Mutating a nanobody against a bacterial chemotaxis protein

The target is a bacterial chemotaxis protein: MVTEHRNELNERIDKIEAAYEYMLAYAAQGIESSVGTTQGQEVTAFLHDIETALDGLAGVVTAVAEAKNAEVVDTYRSFIDALETDALKTLGAVRLVLAQGSISSLLIDNLNASIHLRALLTDLFVFDEALK

The starting nanobody, numbered sequentially along its chain: QVQLVESGGGLVQAGGSLRLSCAASGRTFGILATGWFRQAPGKEREFVAVVRTLSGGTDYAHSVKGRFTISRDNAKNTVYLQMNSLKPEDTAVYYCAVLLLDSTTGEYSYWGQGTQVTVSS

Computed backbone of the complex, before any changes:
């Protein structure tokens, strides 16, 4: 039971981390148009992976906390609510980018500079350390 | 500041195995990924393998896939590279490096000094 919820969380985190790594590299490449490029297809796929990973993420985080110790969930509630807010900000920014007809390196650089994804990853780092 | 120390290099015959270690110290919070890279004399440094800190997800260069395994011991802040079925072409200086969460360039920011791996035929 603990292992199942933790495995689900790890799978979502892997999608988020891998996408962020790619987006950091993409932002540095000076791509002006993603249309018809392998890099554009890859960045689009990674952005969709983020969407998938963020859907219901706070619920998965809550389930991990409950499986560890149901009594700590109330103590952690305020933090998990903050994590959910960061996930929603990230999702909104990702969807804005996906709505564009072309995804330039500059657009991804600005997405990265908005720090919503970084804040979410930082929340996950704090959560993981706290539950050790 | 993150400090990285590689160990485990040496001379080995083709078909043999080595295990490299990369010990991290200093401010290790916010390491997104730890990678192994290698550079043979007169050649450009090339990617070998990466492990992601939170998820434990991995990726490999095609030339080493199936022969090398990267792993992380979070309790010790140490990343390992298990190298099996070594070939003379694997001869290089091997470096570990970390990609930080707050990177602005997508480049690995801290590098170890390297450890020599020599595979004789």
């Amino acid at each position: 039971m603990v292992t199942e919820h933790r495995n689900e969380l790890n799978e979502r985190i892997d999608k988020i981390e891998a996408a962020y790594e790619y987006m950091l590299a993409y932002a540095a490449q000076g791509i002006e148009s993603s249309v018809g490029t392998t890099q554009g297809q890859e960045v689009t796929a990674f952005l969709h992976d983020i969407e998938t990973a963020l859907d219901g993420l706070a619920g998965v985080v809550t389930a991990v906390a409950e499986a560890k110790n149901a009594e700590v969930v109330d103590t952690y509630r305020s933090f998990i609510d903050a994590l959910e807010t960061d996930a929603l900000k990230t999702l909104g920014a990702v969807r804005l980018v996906l709505a564009q007809g072309s995804i330039s390196s500059l657009l991804i650089d600005n997405l990265n500079a908005s720090i919503h994804l970084r804040a979410l990853l930082t929340d996950l780092f704090v959560f993981d350390e706290a539950l050790k | 500041q993150v400090q990285l120390v590689e160990s485990g290099g040496g001379l080995v015959q083709a078909g043999g195995s080595l295990r490299l270690s990369c010990a991290a110290s200093g401010r290790t919070f916010g390491i997104l990924a730890t990678g192994w890279f290698r550079q043979a004399p007169g050649k450009e440094r090339e990617f070998v393998a990466v492990v992601r800190t939170l998820s434990g997800g991995t990726d490999y260069a095609h030339s080493v896939k199936g022969r090398f395994t990267i792993s992380r011991d979070n309790a010790k802040n140490t990343v390992y590279l298990q190298m099996n079925s070594l070939k003379p072409e694997d001869t290089a200086v091997y470096y570990c490096a970390v990609l930080l969460l707050d990177s602005t360039t997508g480049e690995y920011s801290y590098w170890g000094q390297g450890t020599q791996v020599t595979v004789s035929s």

All structures and outcomes here are computed predictions, unverified by measurement.

For L32I with S55T, the model expects binding to fall sharply. In the starting binder, our first template, CDR1 residue L32 lies against target E17, Y20 and E21, while CDR2 residue S55 hydrogen-bonds to target D14 and E17. Both mutations add branching near the backbone, but the mutant cannot be placed reliably, so neither can be singled out.

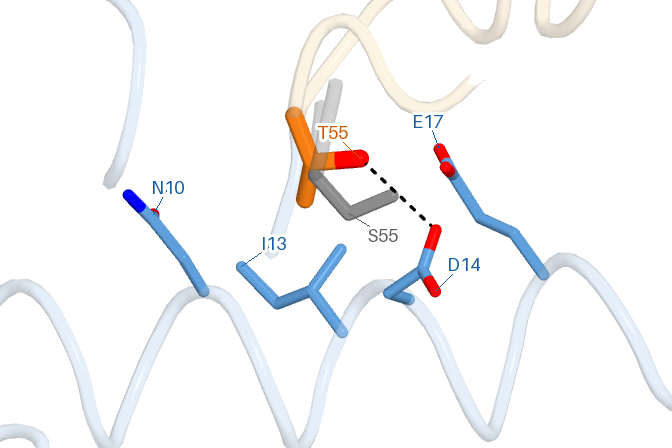
S55T near target N10, I13, D14 and E17, with the old side chain gray, the new one orange and target residues blue. Each close-up shows one of several predicted models, with close polar atoms joined by dashes; the text goes by what most predictions agree on, which may be fewer bonds.

The binder is altered by S55R and G106I, and its predicted grip loosens greatly. G106, in CDR3, only grazes target L24 and A25. Arginine might seem suited to the acids around binder position 55, but it may be too long to replace serine there. No dependable pose emerges to check this.

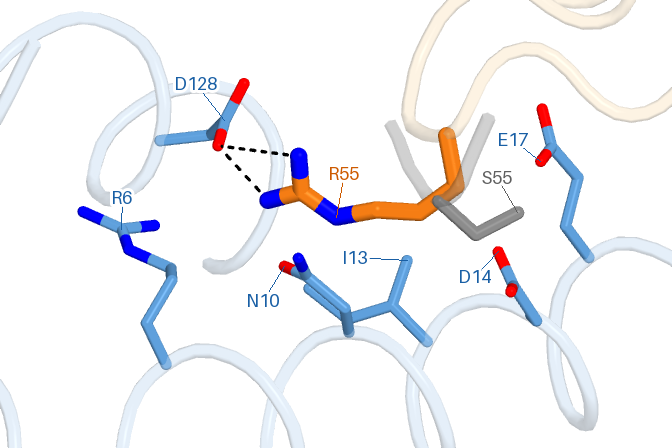
S55R with target R6, N10, I13, D14, E17 and D128.

For the binder carrying L32W and G57S, modelled association is favored over the template. W32 reaches target L121 and F125 and hydrogen-bonds to E21, while S57, in CDR2, lightly touches target D14 and E17. The added nonpolar contact may outweigh losses elsewhere, including the salt bridge from binder R52 to target D14. This mutant becomes the template.

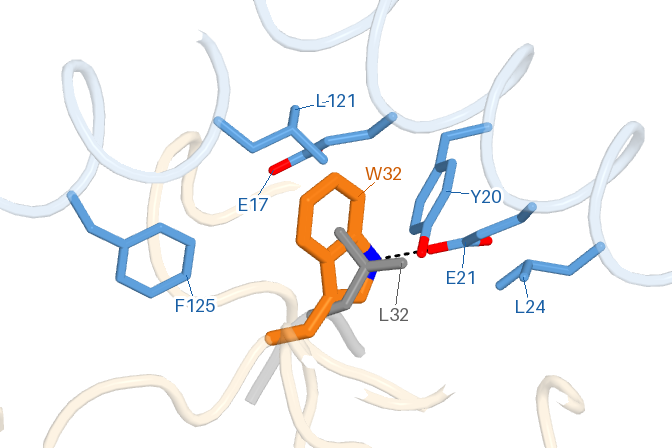
L32W among target E17, Y20, E21, L24, L121 and F125.

The I31S, L54V mutant is predicted to be a far weaker binder, and its position on the target is uncertain. I31, in CDR1, merely brushes target F125, but L54, in CDR2, nestles among target I13, L124, F125 and D128. The shorter valine may underfill that site.

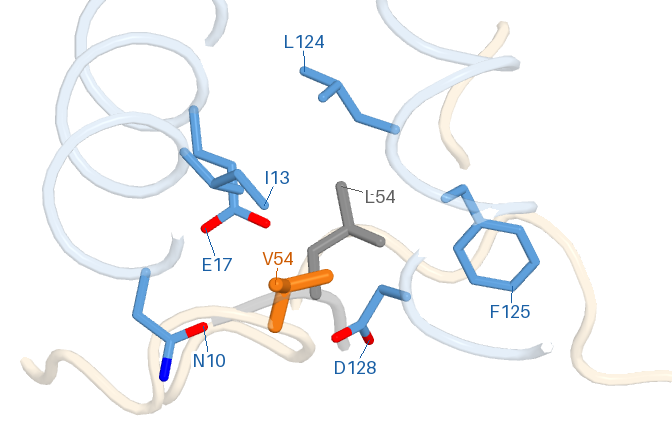
L54V with target N10, I13, E17, L124, F125 and D128.

The expected consequence of W32L, A33K and Y108W is strengthened binding. The restored L32 meets target E17, Y20 and F125. In CDR1, K33 forms a salt bridge with target E21, where alanine made no lasting contact. Position 108, in CDR3, stays off the target before and after. The new charge pair is a plausible cause, though not tested alone. All three mutations enter the template.

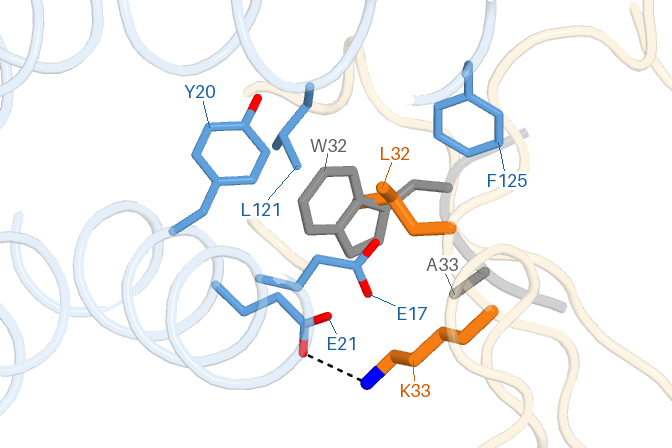
W32L and A33K with target E17, Y20, E21, L121 and F125.

For F29I with S57G, the model expects binding to drop steeply. F29, in CDR1, covers target T122, F125 and V126, and S57 in this template hydrogen-bonds to target D14. Neither replacement keeps hold of the target, so losing the ring, the hydroxyl or both probably explains the drop.

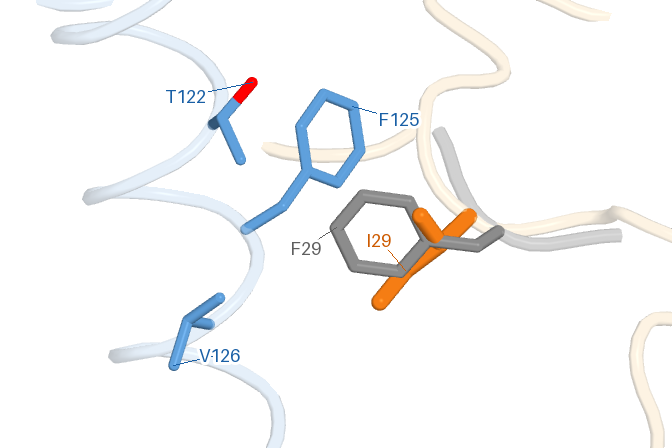
F29I beside target T122, F125 and V126.

With L54Y and L101N, the binder's computed grip becomes much looser, and no convincing pose remains. Tyrosine may be too large for the site L54 fills. L101, in CDR3, rests against target R118, L121 and T122, and a small polar asparagine probably covers that surface poorly.

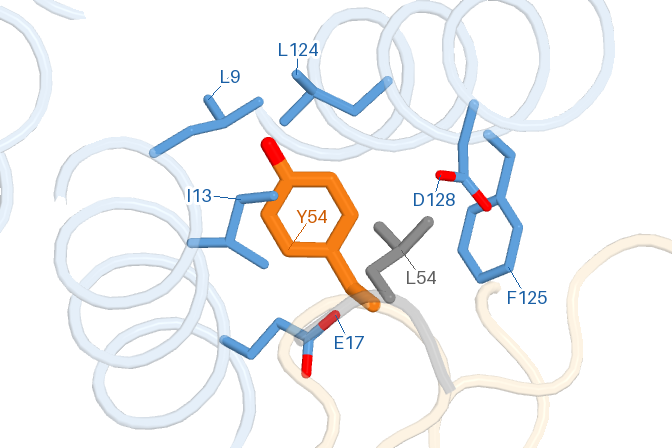
L54Y, laid onto the earlier design's pose, with target L9, I13, E17, L124, F125 and D128.

For the binder carrying I31V, D102S and G106I, predicted association is disfavored relative to the template. V31 still skims target F125, CDR3 position 102 still skims target R118, and I106 now leans on target L24. However, backbone hydrogen bonds from binder S55 to target N10 and binder L101 to target Y20 disappear. A contact gained locally may be paid for elsewhere.

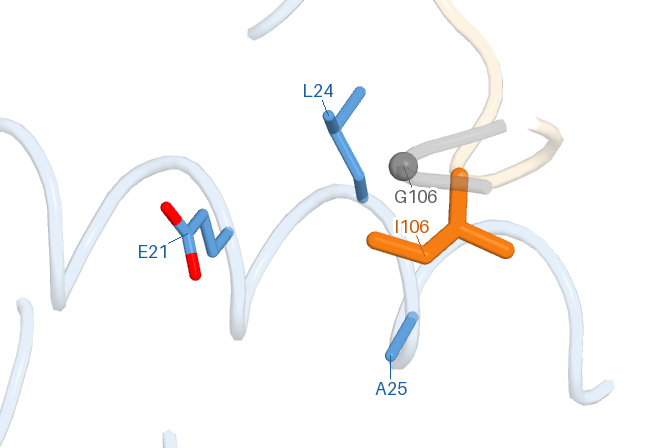
G106I near target E21, L24 and A25.

The G30K, R52G, D102N mutant is modelled as a much weaker binder, with no trustworthy placement. G30, in CDR1, and D102 are peripheral, whereas R52, in CDR2, forms salt bridges with target E17 and E21. Removing that positive charge from an acidic surface is the likeliest cause.

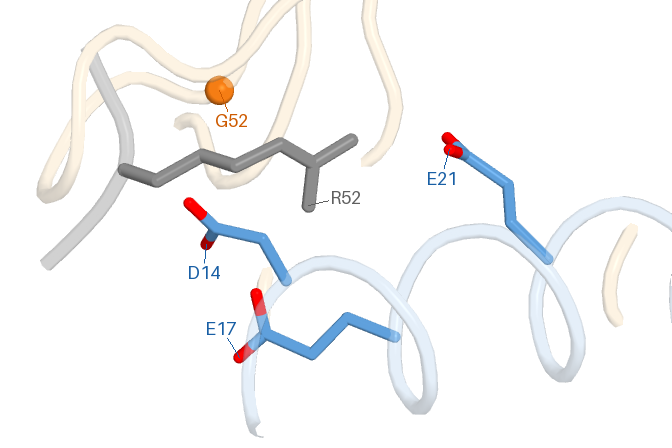
R52G with target D14, E17 and E21.

The predicted consequence of L99G and L101Y is greatly weakened binding. Glycine gives up the contact of CDR3 residue L99 with target E21 and may make the loop floppier. Y101 looks well engaged, meeting target R118, L121 and F125 and hydrogen-bonding to T122, but binder L32 loses target F125. A new hydrogen bond does not guarantee a better interface.

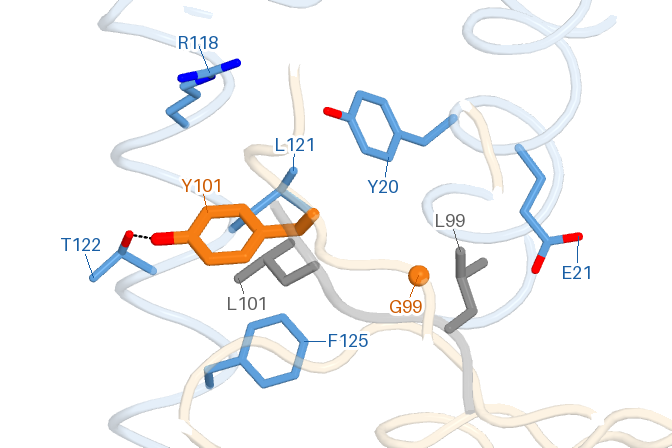
L101Y and L99G with target Y20, E21, R118, L121, T122 and F125.

For I31Y, T104L and G106W, the model expects a large fall in binding. I31 sits at the edge of target F125, and CDR3 residues T104 and G106 at the edge of target L24. Enlarging them together may crowd the rim of the interface, though the pose is too uncertain to tell.

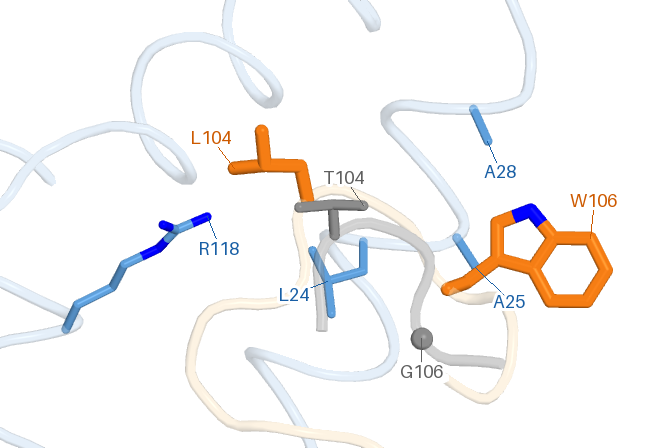
G106W and T104L near target L24, A25, A28 and R118.

The binder is altered by S55T and G106M, and its predicted grip stays about the same. T55 keeps the hydrogen bond to target D14 and meets N10 and I13, while M106 spreads over target E21, L24 and A25. Lost backbone hydrogen bonds to target N10 and R118 may offset these gains. Threonine can evidently fit here, which casts some suspicion on L32I in the first mutant. The template is unchanged.

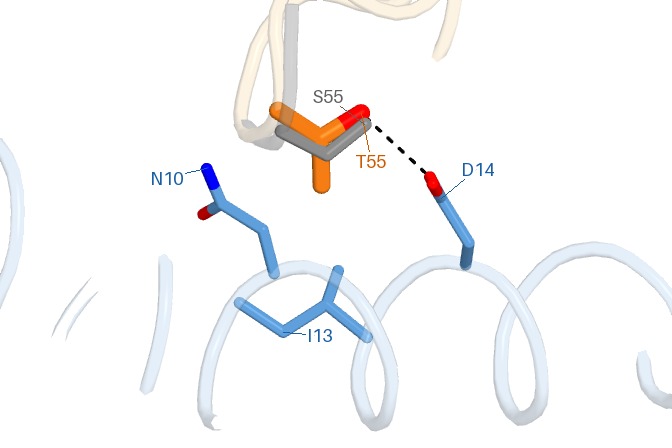
S55T with target N10, I13 and D14.

For the binder carrying I31D and D102N, computed association is strongly disfavored and the pose is unresolved. The slight original contacts do not explain so large an effect. Possibly aspartate is unwelcome beside target F125, or neutralizing D102 removes a useful attraction to target R118.

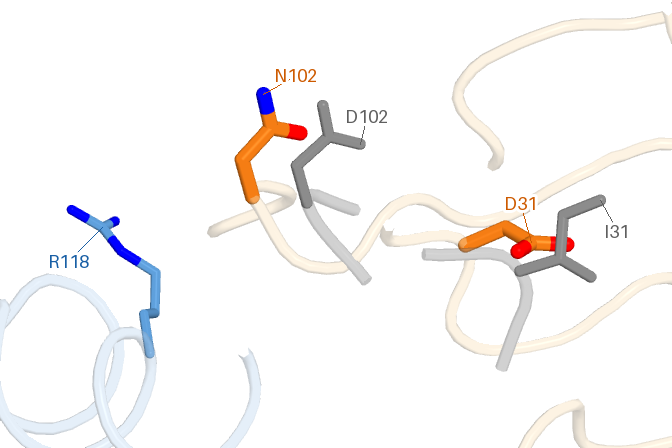
D102N and I31D, with target R118.

The L100P, L101M mutant is predicted to be a stronger binder than the template. M101 keeps the backbone hydrogen bond to target Y20 and lies across L121, T122 and F125, giving up R118. Flexible methionine may fit this largely nonpolar patch better. Position 100 makes no lasting target contact as either residue, but proline could stiffen CDR3. Both mutations are carried forward.

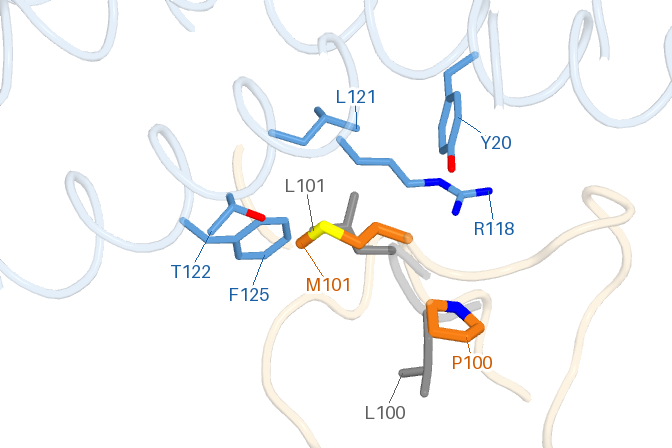
L101M and L100P with target Y20, R118, L121, T122 and F125.

The modelled consequence of M101Y and D102T is severely weakened binding. Y101 again hydrogen-bonds to target T122, and T102 remains marginal at target R118. Meanwhile, binder R52 loses its salt bridge to target E17 and binder L99 leaves target E21. Both mutants with Y101 fare poorly, suggesting that the rigid ring disturbs the wider fit, though each carries another mutation.

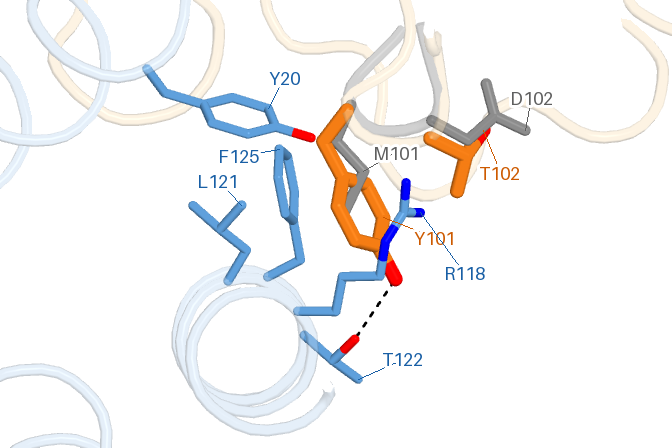
M101Y and D102T with target Y20, R118, L121, T122 and F125.

For R52Y with S55F, the model expects binding to plunge and cannot settle on a pose. Tyrosine cannot reproduce the salt bridges to target E17 and E21, and phenylalanine has no hydroxyl for target D14. Aromatic bulk seems a poor substitute on this polar stretch.

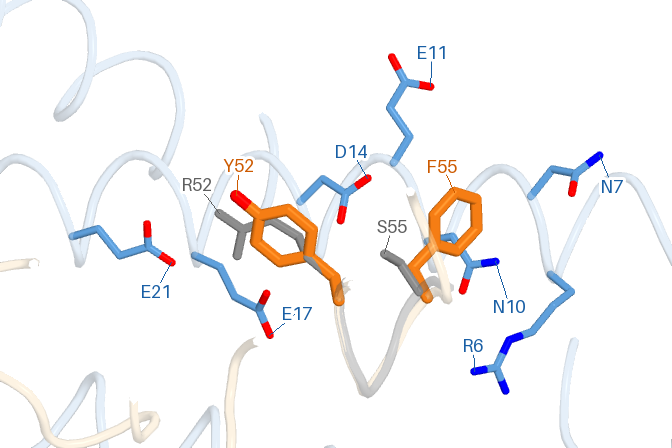
S55F and R52Y, laid onto the earlier design's pose, with target R6, N7, N10, E11, D14, E17 and E21.

With L54I and G106T, the predicted grip loosens drastically, again without a reliable pose. G106 only brushes target E21 and L24, and larger residues there have kept a pose, so suspicion falls on L54I. Isoleucine matches leucine in size but branches earlier, suggesting that shape matters between target I13, L124 and F125.

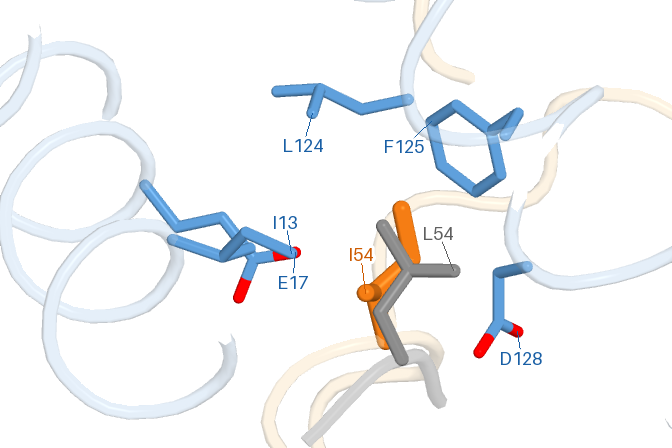
L54I with target I13, E17, L124, F125 and D128.

The best design is the L100P, L101M mutant, which also inherits A33K, G57S and Y108W. It has a confidently modelled interface and is predicted to bind far better than the starting nanobody.

Its sequence is: QVQLVESGGGLVQAGGSLRLSCAASGRTFGILKTGWFRQAPGKEREFVAVVRTLSGSTDYAHSVKGRFTISRDNAKNTVYLQMNSLKPEDTAVYYCAVLPMDSTTGEWSYWGQGTQVTVSS

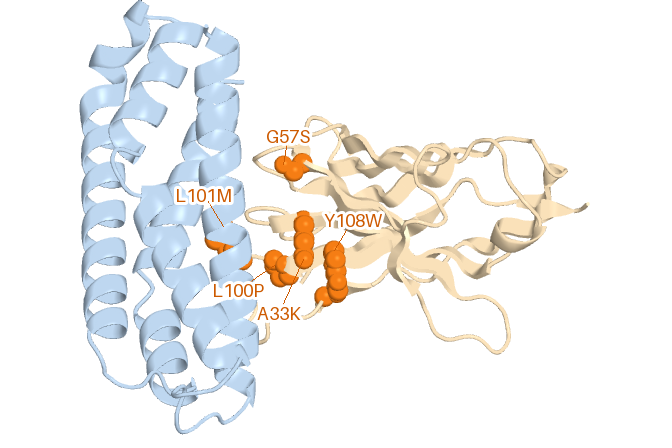
The whole final complex, with the target pale blue, the binder pale orange and side chains that differ from the start as orange spheres.

The predictions favor a binder that serves both a nonpolar patch and an acidic stretch on the target's helices. Around target F125, they favor an aromatic ring at binder position 29, leucine at 32 and 54, and a flexible nonpolar chain such as methionine at 101, its backbone bonded to target Y20. For target E17 and E21, they favor positive charge from binder R52 and K33, with binder L99 also resting against E21. Target D14 is best met by small hydroxyl side chains: serine or threonine at binder position 55 and serine at 57.

The predictions disfavor replacing binder L54, removing the charge at 52, placing large residues at 55, or using tyrosine or asparagine at 101. Mutants altered at binder rim positions 31, 102, 104 and 106 bring no predicted gain, even when they add contact. Because every mutant combines several mutations, these preferences for individual positions remain inferences.